Client: My target is the NTR domain of human Netrin-5: CQNYCNMSDTRVHMSLRRYCQQDHVLRAQVLASEAAGPAWQRLAVRVLAVYKQRAQPVRRGDQDAWVPRADLTCGCLRLQPGTDYLLLGSAVGDPDPTRLILDRHGLALPWRPRWARPLKRLQQEERAGGC

My starting design is an antibody Fv: VH: QVQLVQSGAEVKKPGASVKVSCKASGYTFTDSFNEWVRQAPRQGLEWMGEIYPEDNEIRLNQKFKDRVTMTRDTSTSTVYMELSSLRSEDTAVYYCARDDEDYGIDYWGQGTLVTVSS VL: DIVMTQTPLSLSVTPGQPASISCRSSQSVGDILDFNATYWYLHKPGQPPQLLIYETSYRASGVPDRFSGSGSGTDFTLKISRVEAEDVGVYYCMQETLDYDTFGGGTKVEIK

A model of the two together, with the target as the first chain:
Amino acid sequence: CQNYCNMSDTRVHMSLRRYCQQDHVLRAQVLASEAAGPAWQRLAVRVLAVYKQRAQPVRRGDQDAWVPRADLTCGCLRLQPGTDYLLLGSAVGDPDPTRLILDRHGLALPWRPRWARPLKRLQQEERAGGC
Amino acid sequence: QVQLVQSGAEVKKPGASVKVSCKASGYTFTDSFNEWVRQAPRQGLEWMGEIYPEDNEIRLNQKFKDRVTMTRDTSTSTVYMELSSLRSEDTAVYYCARDDEDYGIDYWGQGTLVTVSS
Amino acid sequence: DIVMTQTPLSLSVTPGQPASISCRSSQSVGDILDFNATYWYLHKPGQPPQLLIYETSYRASGVPDRFSGSGSGTDFTLKISRVEAEDVGVYYCMQETLDYDTFGGGTKVEIK
Repeated sequence: CQNYCNMSDTRVHMSLRRYCQQDHVLRAQVLASEAAGPAWQRLAVRVLAVYKQRAQPVRRGDQDAWVPRADLTCGCLRLQPGTDYLLLGSAVGDPDPTRLILDRHGLALPWRPRWARPLKRLQQEERAGGC
Repeated sequence: QVQLVQSGAEVKKPGASVKVSCKASGYTFTDSFNEWVRQAPRQGLEWMGEIYPEDNEIRLNQKFKDRVTMTRDTSTSTVYMELSSLRSEDTAVYYCARDDEDYGIDYWGQGTLVTVSS
Repeated sequence: DIVMTQTPLSLSVTPGQPASISCRSSQSVGDILDFNATYWYLHKPGQPPQLLIYETSYRASGVPDRFSGSGSGTDFTLKISRVEAEDVGVYYCMQETLDYDTFGGGTKVEIK
């Protein structure tokens, strides 16, 4: 695991530039986790809010999210069932754009209600052309 | 319609404690922060702290952290602020308020006068 | 910690004339998750405070359009295009951060 995780990433830092680069920005609860072959962990998640979505929509409700197993075993992401998270990330390099990918290049933080207002403001800035 | 109804005025001696209640109605109690703000005579508004009733997350002004306790009762939609080791400088009107996700602190209680005198 | 400095401390205004209140934070906000938002309140004697402006520039429900807010970075302004008798009171700016909220010192507005 040495030098595997993204060391330049901070939990509380998100600029407009970083927000603009994300494919998704969500609030979601992790419901369950299971191995899906040797390379992937499949998470059942309940999407509670969608602040940003890629060209194909991520919808509120229950769906699968996919995490590379190395990213979990190395501790780059910590995702506990029963916990709500702020999730952000990118589908870069994924041939199936309908998959919600959570990996070490993204961020998963336990949800804090005070993030909702800043995230709505970022969403408004993006819609007004700030990205 | 949103209402925040506070307990009545209190007179206390230095060193005592006061507990002010604030009963919320007209909105989903667990979906908004509850704020506490005070105003001493001839002074400005001073933020004391907040509580999020759904998960009991509390944030306090560091000035008060050792003397303030904030609690809630979700079954009665009521928040409480207790200030201990009272001093004459704590004489103030204490307000509870709702912090709405979209609008910030948009509804205020009527205020509770707490007088600390020997 | 952020300190909000309001100027002026008081304002005596002829009815119908404009008024401008300034609020300066001691430092700019950090990144977006440490995002500050500025609010303006009016506190009339005998009443609880009343929200006028949220998130720098948006008027709260029922607030007349003679009130406007603006600003960015460290400098924020509340303007009243034509002061009326009902506008008398003490105006406060407030800065919201992820860690705490902080009020300015207040600006008393009176009719001359």

How does it sit?

Consultant: It has no reliable placement on the target. Every structure and outcome here reflects a computed picture of the interface, not an experiment. H: and L: mark the antibody's heavy and light chains, each numbered sequentially; target residues have no prefix. The parent is the best design so far.

Client: Trial 1 changes A to W at position L:37 and Y to E at position L:39. What happens?

Consultant: Predicted binding stays just as poor. Added bulk and a new acid in CDR-L1 leave the antibody unsettled, and the start remains the parent.

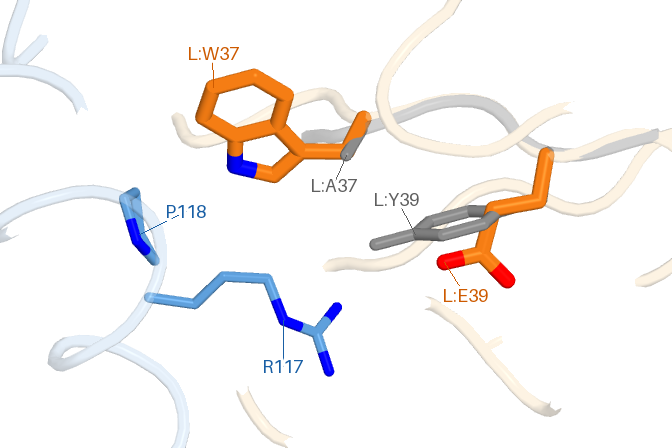
A to W at L:37 and Y to E at L:39 near R117 and P118, with old side chains gray, new ones orange and target residues blue. Only one of the repeated predictions is pictured each time, with dashes for its possible hydrogen bonds; the discussion ignores those that don't recur across predictions.

Client: Trial 2 has E to W at H:50, I to F at L:32, F to D at L:35 and E to D at L:55.

Consultant: It is an equally poor predicted binder. Redistributing aromatics and acids across these loops yields no dependable contacts.

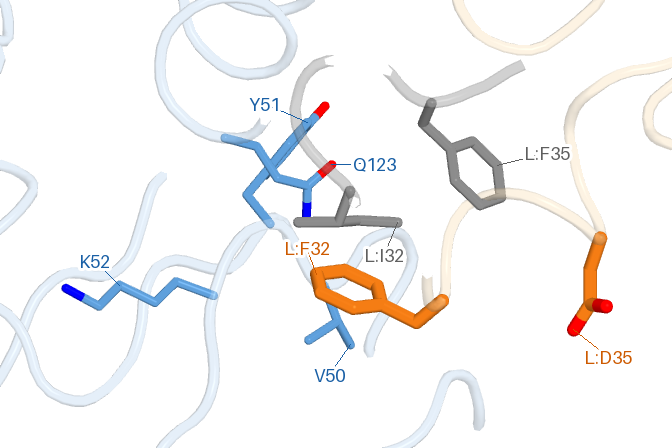
I to F at L:32 and F to D at L:35, with target V50, Y51 and K52.

Client: And trial 3, with R to Y at H:59, E to I at H:101, D to E at H:102 and N to Y at L:36?

Consultant: Predicted binding is no better. The heavy loops carry fewer charges, but their placement remains uncertain.

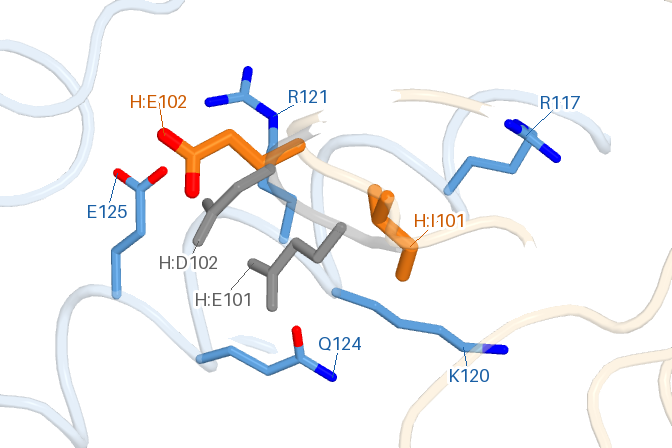
E to I at H:101 and D to E at H:102, with target R117, K120 and R121.

Client: Trial 4 pairs E to S at H:57 with E to L at H:101.

Consultant: The pair is predicted to be roughly neutral. Removing an acid each from CDR-H2 and CDR-H3 does not anchor this parent.

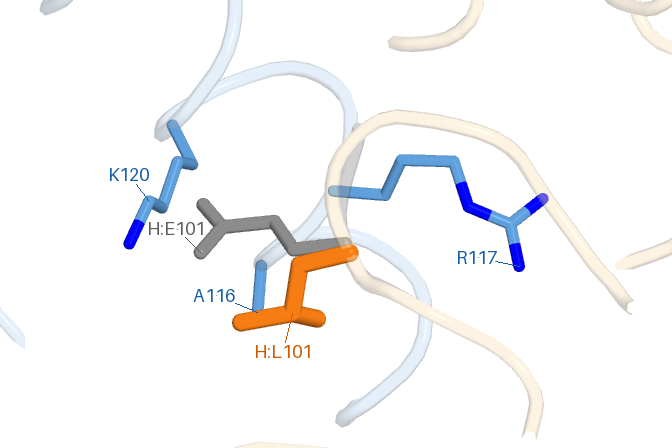
E to L at H:101, with target A116, R117 and K120.

Client: What about trial 5: F to L at H:33, E to I at H:101 and L to F at L:33?

Consultant: Predicted binding is as poor as before. These hydrophobic replacements produce no trustworthy arrangement.

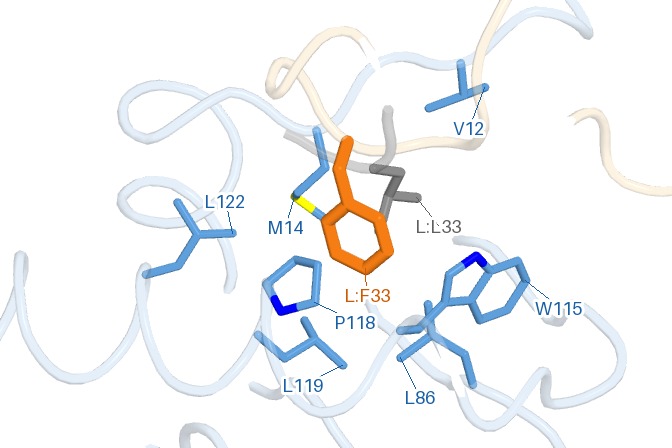
L to F at L:33, with target M14, L86 and W115.

Client: Trial 6 takes E to Y at H:50, Y to M at H:52, E to Y at H:101 and L to Y at L:33.

Consultant: Again, predicted binding is unchanged. Tyrosine can both pack and hydrogen-bond, but no clear interface emerges.

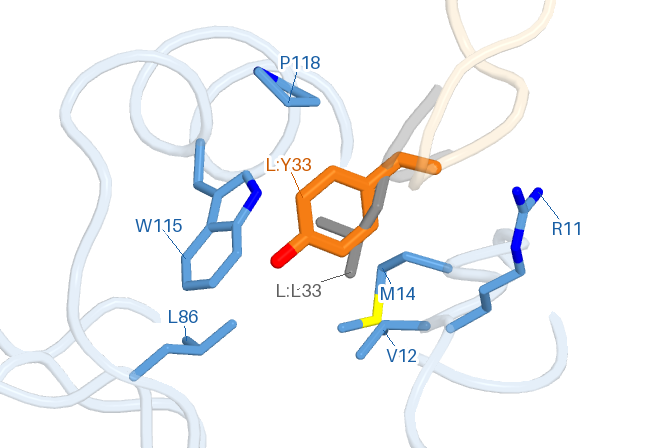
L to Y at L:33, with target V12, M14 and W115.

Client: Trial 7 combines F to V at H:33, E to Y at H:57, E to D at H:101 and L to Y at L:33.

Consultant: This is another equally poor predicted binder, too uncertainly placed to interpret.

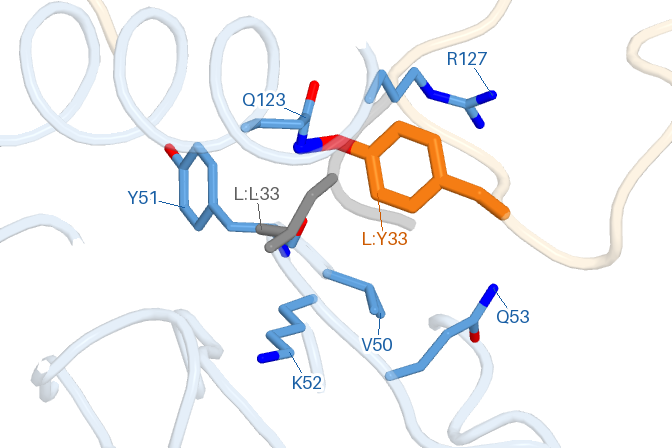
L to Y at L:33, with target V50, Y51 and K52.

Client: Trial 8 uses E to Y at H:57, I to V at L:32 and F to Y at L:35.

Consultant: Predicted binding remains poor, with no settled orientation. The start is still the parent.

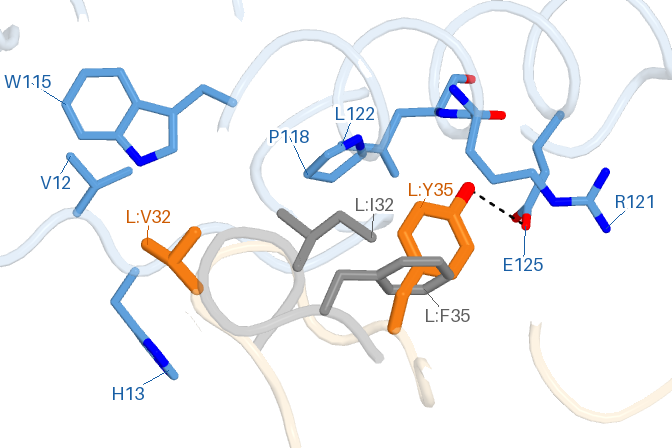
I to V at L:32 and F to Y at L:35, with target V12, W115 and P118.

Client: Trial 9 pairs I to V at L:32 with A to F at L:37.

Consultant: The pair is predicted to be helpful, and becomes the parent. The antibody now has a defined position: L:V32 touches V12 and hydrogen-bonds to M14, backbone to backbone, while L:F37 rests against R117 and P118 on a target helix. The ring plausibly reaches a surface that alanine cannot. Valine did not rescue trial 8, but neither mutation appears alone, so they share the credit.

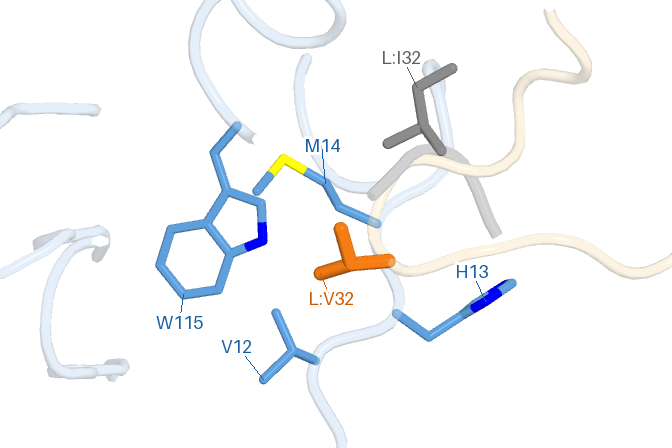
I to V at L:32, with target V12, H13, M14 and W115.

Client: Trial 10 changes L to F at L:33 and D to G at L:34.

Consultant: Together they are predicted to be harmless, without gain, so the parent stays. Leucine at L:33 contacts M14, P118 and L122; phenylalanine keeps M14 and P118 and trades L122 for W115 and L119, apparently a comparable hydrophobic fit. Glycine gives up the contact with H13, while H:E54 gains a salt bridge to R27.

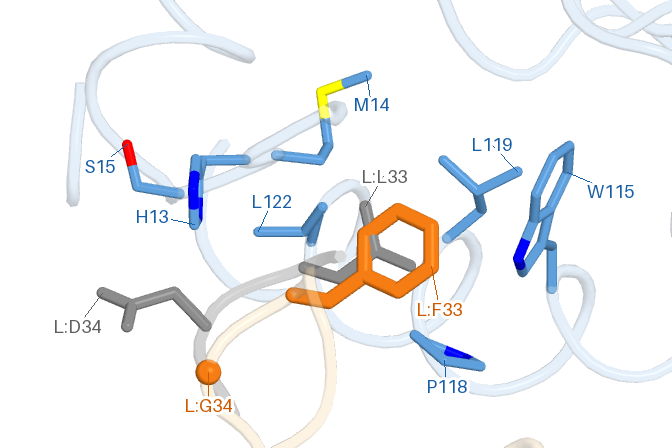
L to F at L:33 and D to G at L:34, with target H13, M14 and W115.

Client: Trial 11 has E to I at H:101, L to F at L:33 and F to L at L:37.

Consultant: It is probably a poorer predicted binder, and is dropped. The placement becomes uncertain. Isoleucine cannot make H:E101's salt bridge to K120, and leucine lacks the ring that lies against R117 and P118; either might matter.

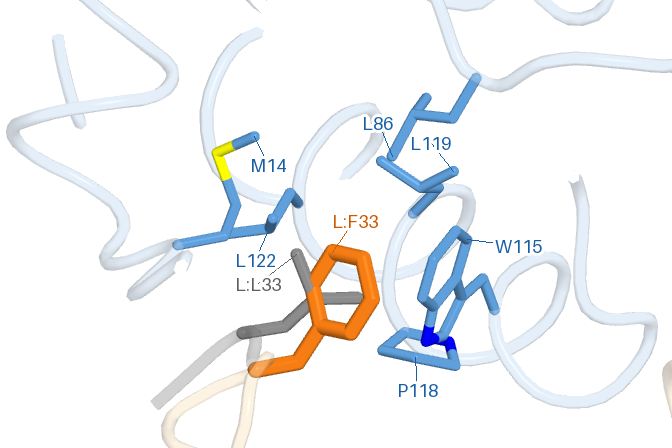
L to F at L:33, with target M14, W115 and P118.

Client: Trial 12 combines D to S at H:100, E to L at H:101, L to F at L:33 and D to G at L:34.

Consultant: Predicted binding is reduced, and the defined interface disappears. The light-chain pair is tolerated in trial 10, so suspicion falls on CDR-H3. In the parent, both replaced acids make backbone hydrogen bonds to R117, and H:E101 pairs with K120.

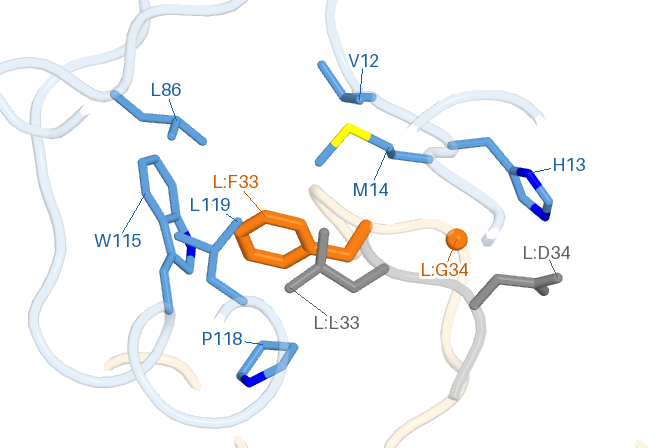
L to F at L:33 and D to G at L:34, with target H13, M14 and L86.

Client: And trial 13, E to L at H:101 with D to E at L:34?

Consultant: These are predicted to be tolerated, though the parent stands. L:E34 touches S15 instead of H13. H:L101 keeps the backbone bond to R117 but loses the A116 and K120 contacts, and H:D100 loses its bond to R117. That K120 salt bridge therefore seems dispensable, suggesting that trial 12 suffers from serine at H:100 or from the combination.

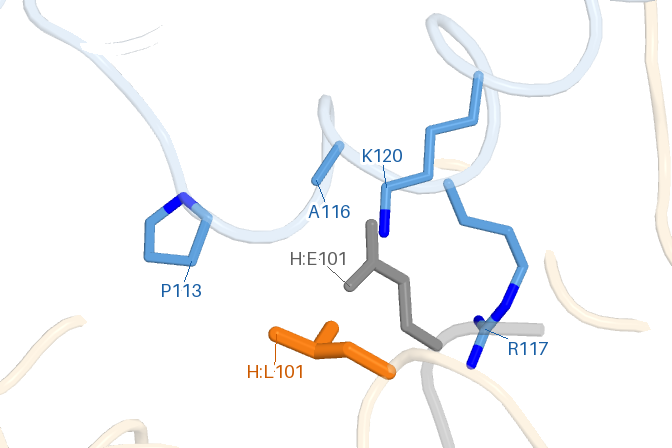
E to L at H:101, with target A116, R117 and K120.

Client: Trial 14 takes D to Q at H:99, G to D at H:104, V to M at L:32 and F to W at L:35.

Consultant: The set is predicted to be harmful, leaving no reliable placement. H:D99 forms salt bridges with R114 and R117, which neutral glutamine cannot replace. Larger side chains might also crowd H:104 beside R117, L:32 beside V12, or L:35 beside R121 and L122. The causes cannot be separated.

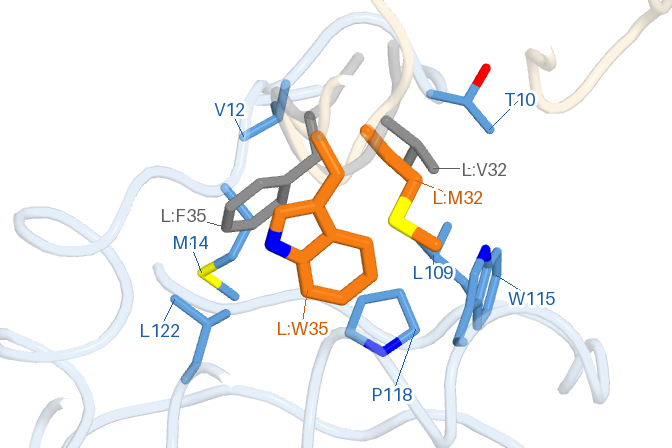
V to M at L:32 and F to W at L:35, with target V12, M14 and L122.

Client: Trial 15 has E to S at H:57, E to L at H:101, G to L at L:30 and F to Y at L:35.

Consultant: This is a better predicted binder, and all four carry forward. H:S57 exchanges a salt bridge with R112 for contact with P113. H:L101 loses K120 but retains A116 and the backbone bond to R117. The ring at L:35 moves from R121, L122 and E125 to P118, and L:L98 gains contact with R112. Position L:30 makes no lasting contact either way. Closer nonpolar packing may offset the lost salt bridges, though no single mutation can be credited.

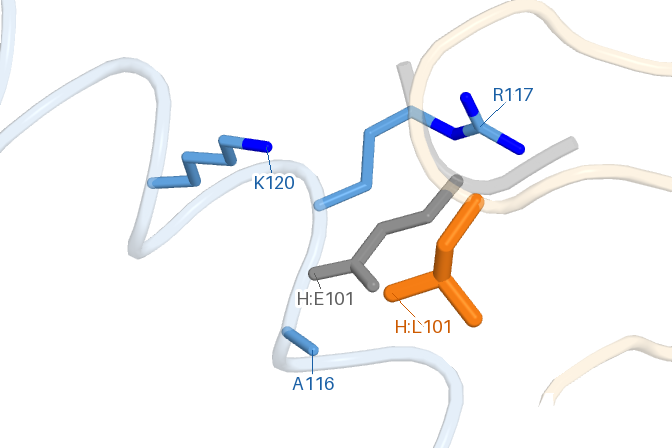
E to L at H:101, beside target A116, R117 and K120.

Client: Trial 16 changes F to Q at H:33, D to W at H:102 and V to F at L:32.

Consultant: They are predicted to be severely damaging, and the antibody loses its defined position. The mutations remove the ring lying on P113 and R114 and the acid paired with K120, and add bulk where L:V32 bonds to M14's backbone. Any of these could contribute.

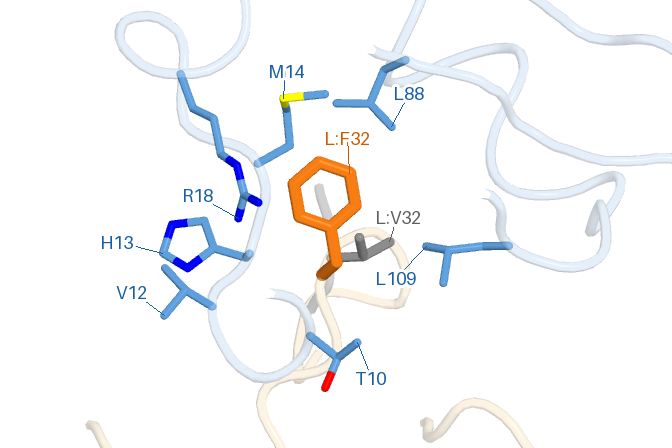
V to F at L:32, with target V12, M14 and L109.

Client: Trial 17 uses E to K at H:54, A to Y at L:60 and Y to S at L:100.

Consultant: Predicted binding is greatly improved, making this the parent. None of these positions touches the target consistently, before or after, so direct contacts do not explain the gain. Elsewhere, L:D31 now lies against H13 and M14 and hydrogen-bonds to M14's backbone, while L:V32 leaves W115 and L:L33 leaves P118 and L119. CDR-L1 may be reseated indirectly.

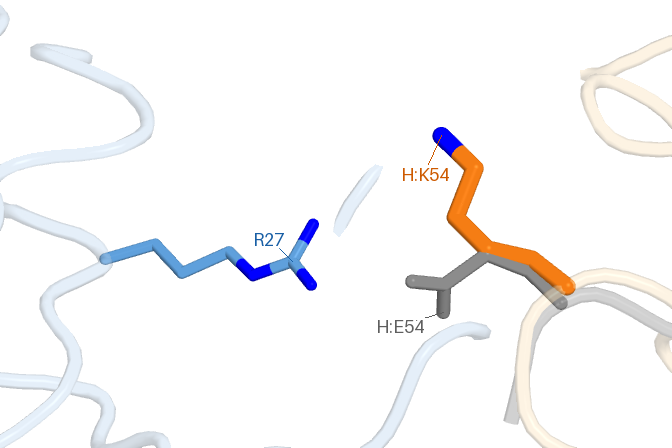
E to K at H:54, with target R27.

Client: Trial 18 combines L to F at L:33, F to L at L:37 and T to S at L:97.

Consultant: It is a far poorer predicted binder, with no dependable placement. L:L33 nestles among V12, M14, L86 and W115, where phenylalanine may no longer fit, and L:37 loses its ring against R117 and P118. L:T97 has no lasting target contact. The same L:33 and L:37 pair occurs in trial 11, which adds to the suspicion.

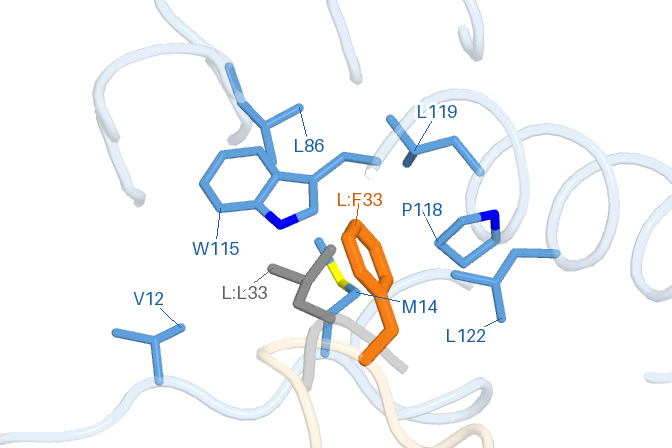
L to F at L:33, with target V12, M14, L86 and W115.

Client: Trial 19 pairs V to W at L:32 with F to Q at L:37.

Consultant: Predicted binding is sharply reduced, so the parent stays. Tryptophan keeps the M14 backbone bond, adds one to V12 and reaches R11, L86, L109 and W115, but abandons L16, Y19 and L122. L:Q37 touches R121 instead of R117 and P118. The antibody shifts: L:L33 and L:D34 gain contacts, while L:D31 loses its hold on H13 and M14. The new contacts seem to displace a better arrangement.

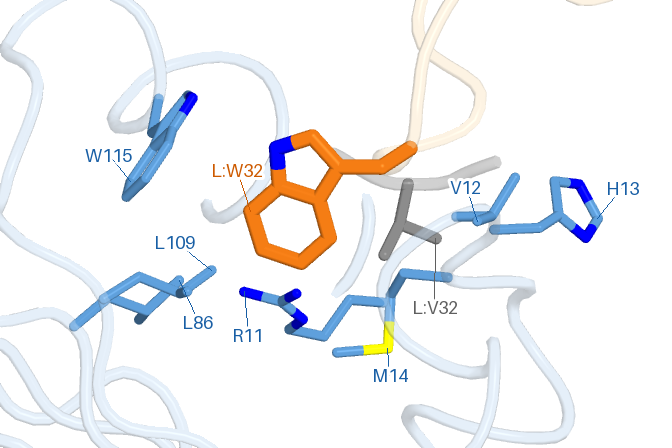
V to W at L:32, with target V12, M14, L86 and W115.

Client: Which design is best overall?

Consultant: The one from trial 17: VH: QVQLVQSGAEVKKPGASVKVSCKASGYTFTDSFNEWVRQAPRQGLEWMGEIYPKDNSIRLNQKFKDRVTMTRDTSTSTVYMELSSLRSEDTAVYYCARDDLDYGIDYWGQGTLVTVSS VL: DIVMTQTPLSLSVTPGQPASISCRSSQSVLDVLDYNFTYWYLHKPGQPPQLLIYETSYRYSGVPDRFSGSGSGTDFTLKISRVEAEDVGVYYCMQETLDSDTFGGGTKVEIK

It carries the mutations of trials 9, 15 and 17 and is a far better predicted binder than the start, with moderate confidence in its modelled interface.

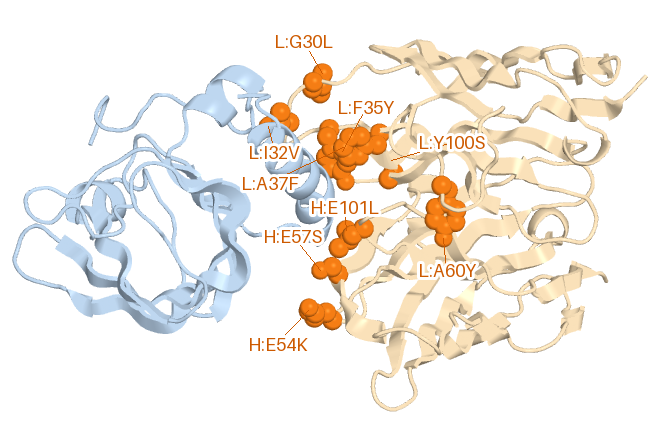
The final complex, target pale blue and binder pale orange, with side chains that differ from the start as orange spheres.

Client: What does this target want from a binder?

Consultant: The predictions favor acids around its basic helix. H:E35 and H:E50 pair with R114, H:D99 and L:E96 with both R114 and R117, H:D102 with K120, L:E55 with R121, and L:D99 with neighbouring R112. Aromatic rings cover the prolines: H:F33 and H:Y52 at P113, L:Y35 and L:F37 at P118. Modest aliphatic side chains at L:32 and L:33 suit the hydrophobic patch around M14, whose backbone bonds to L:D31 and L:V32.

Not every acid is needed, since H:57 accepts serine and H:101 leucine. The predictions disfavor combinations that enlarge L:V32, remove the rings at L:37 or H:33, or neutralize H:D99, H:D100 or H:D102, although each of those warnings rests on mutations made together.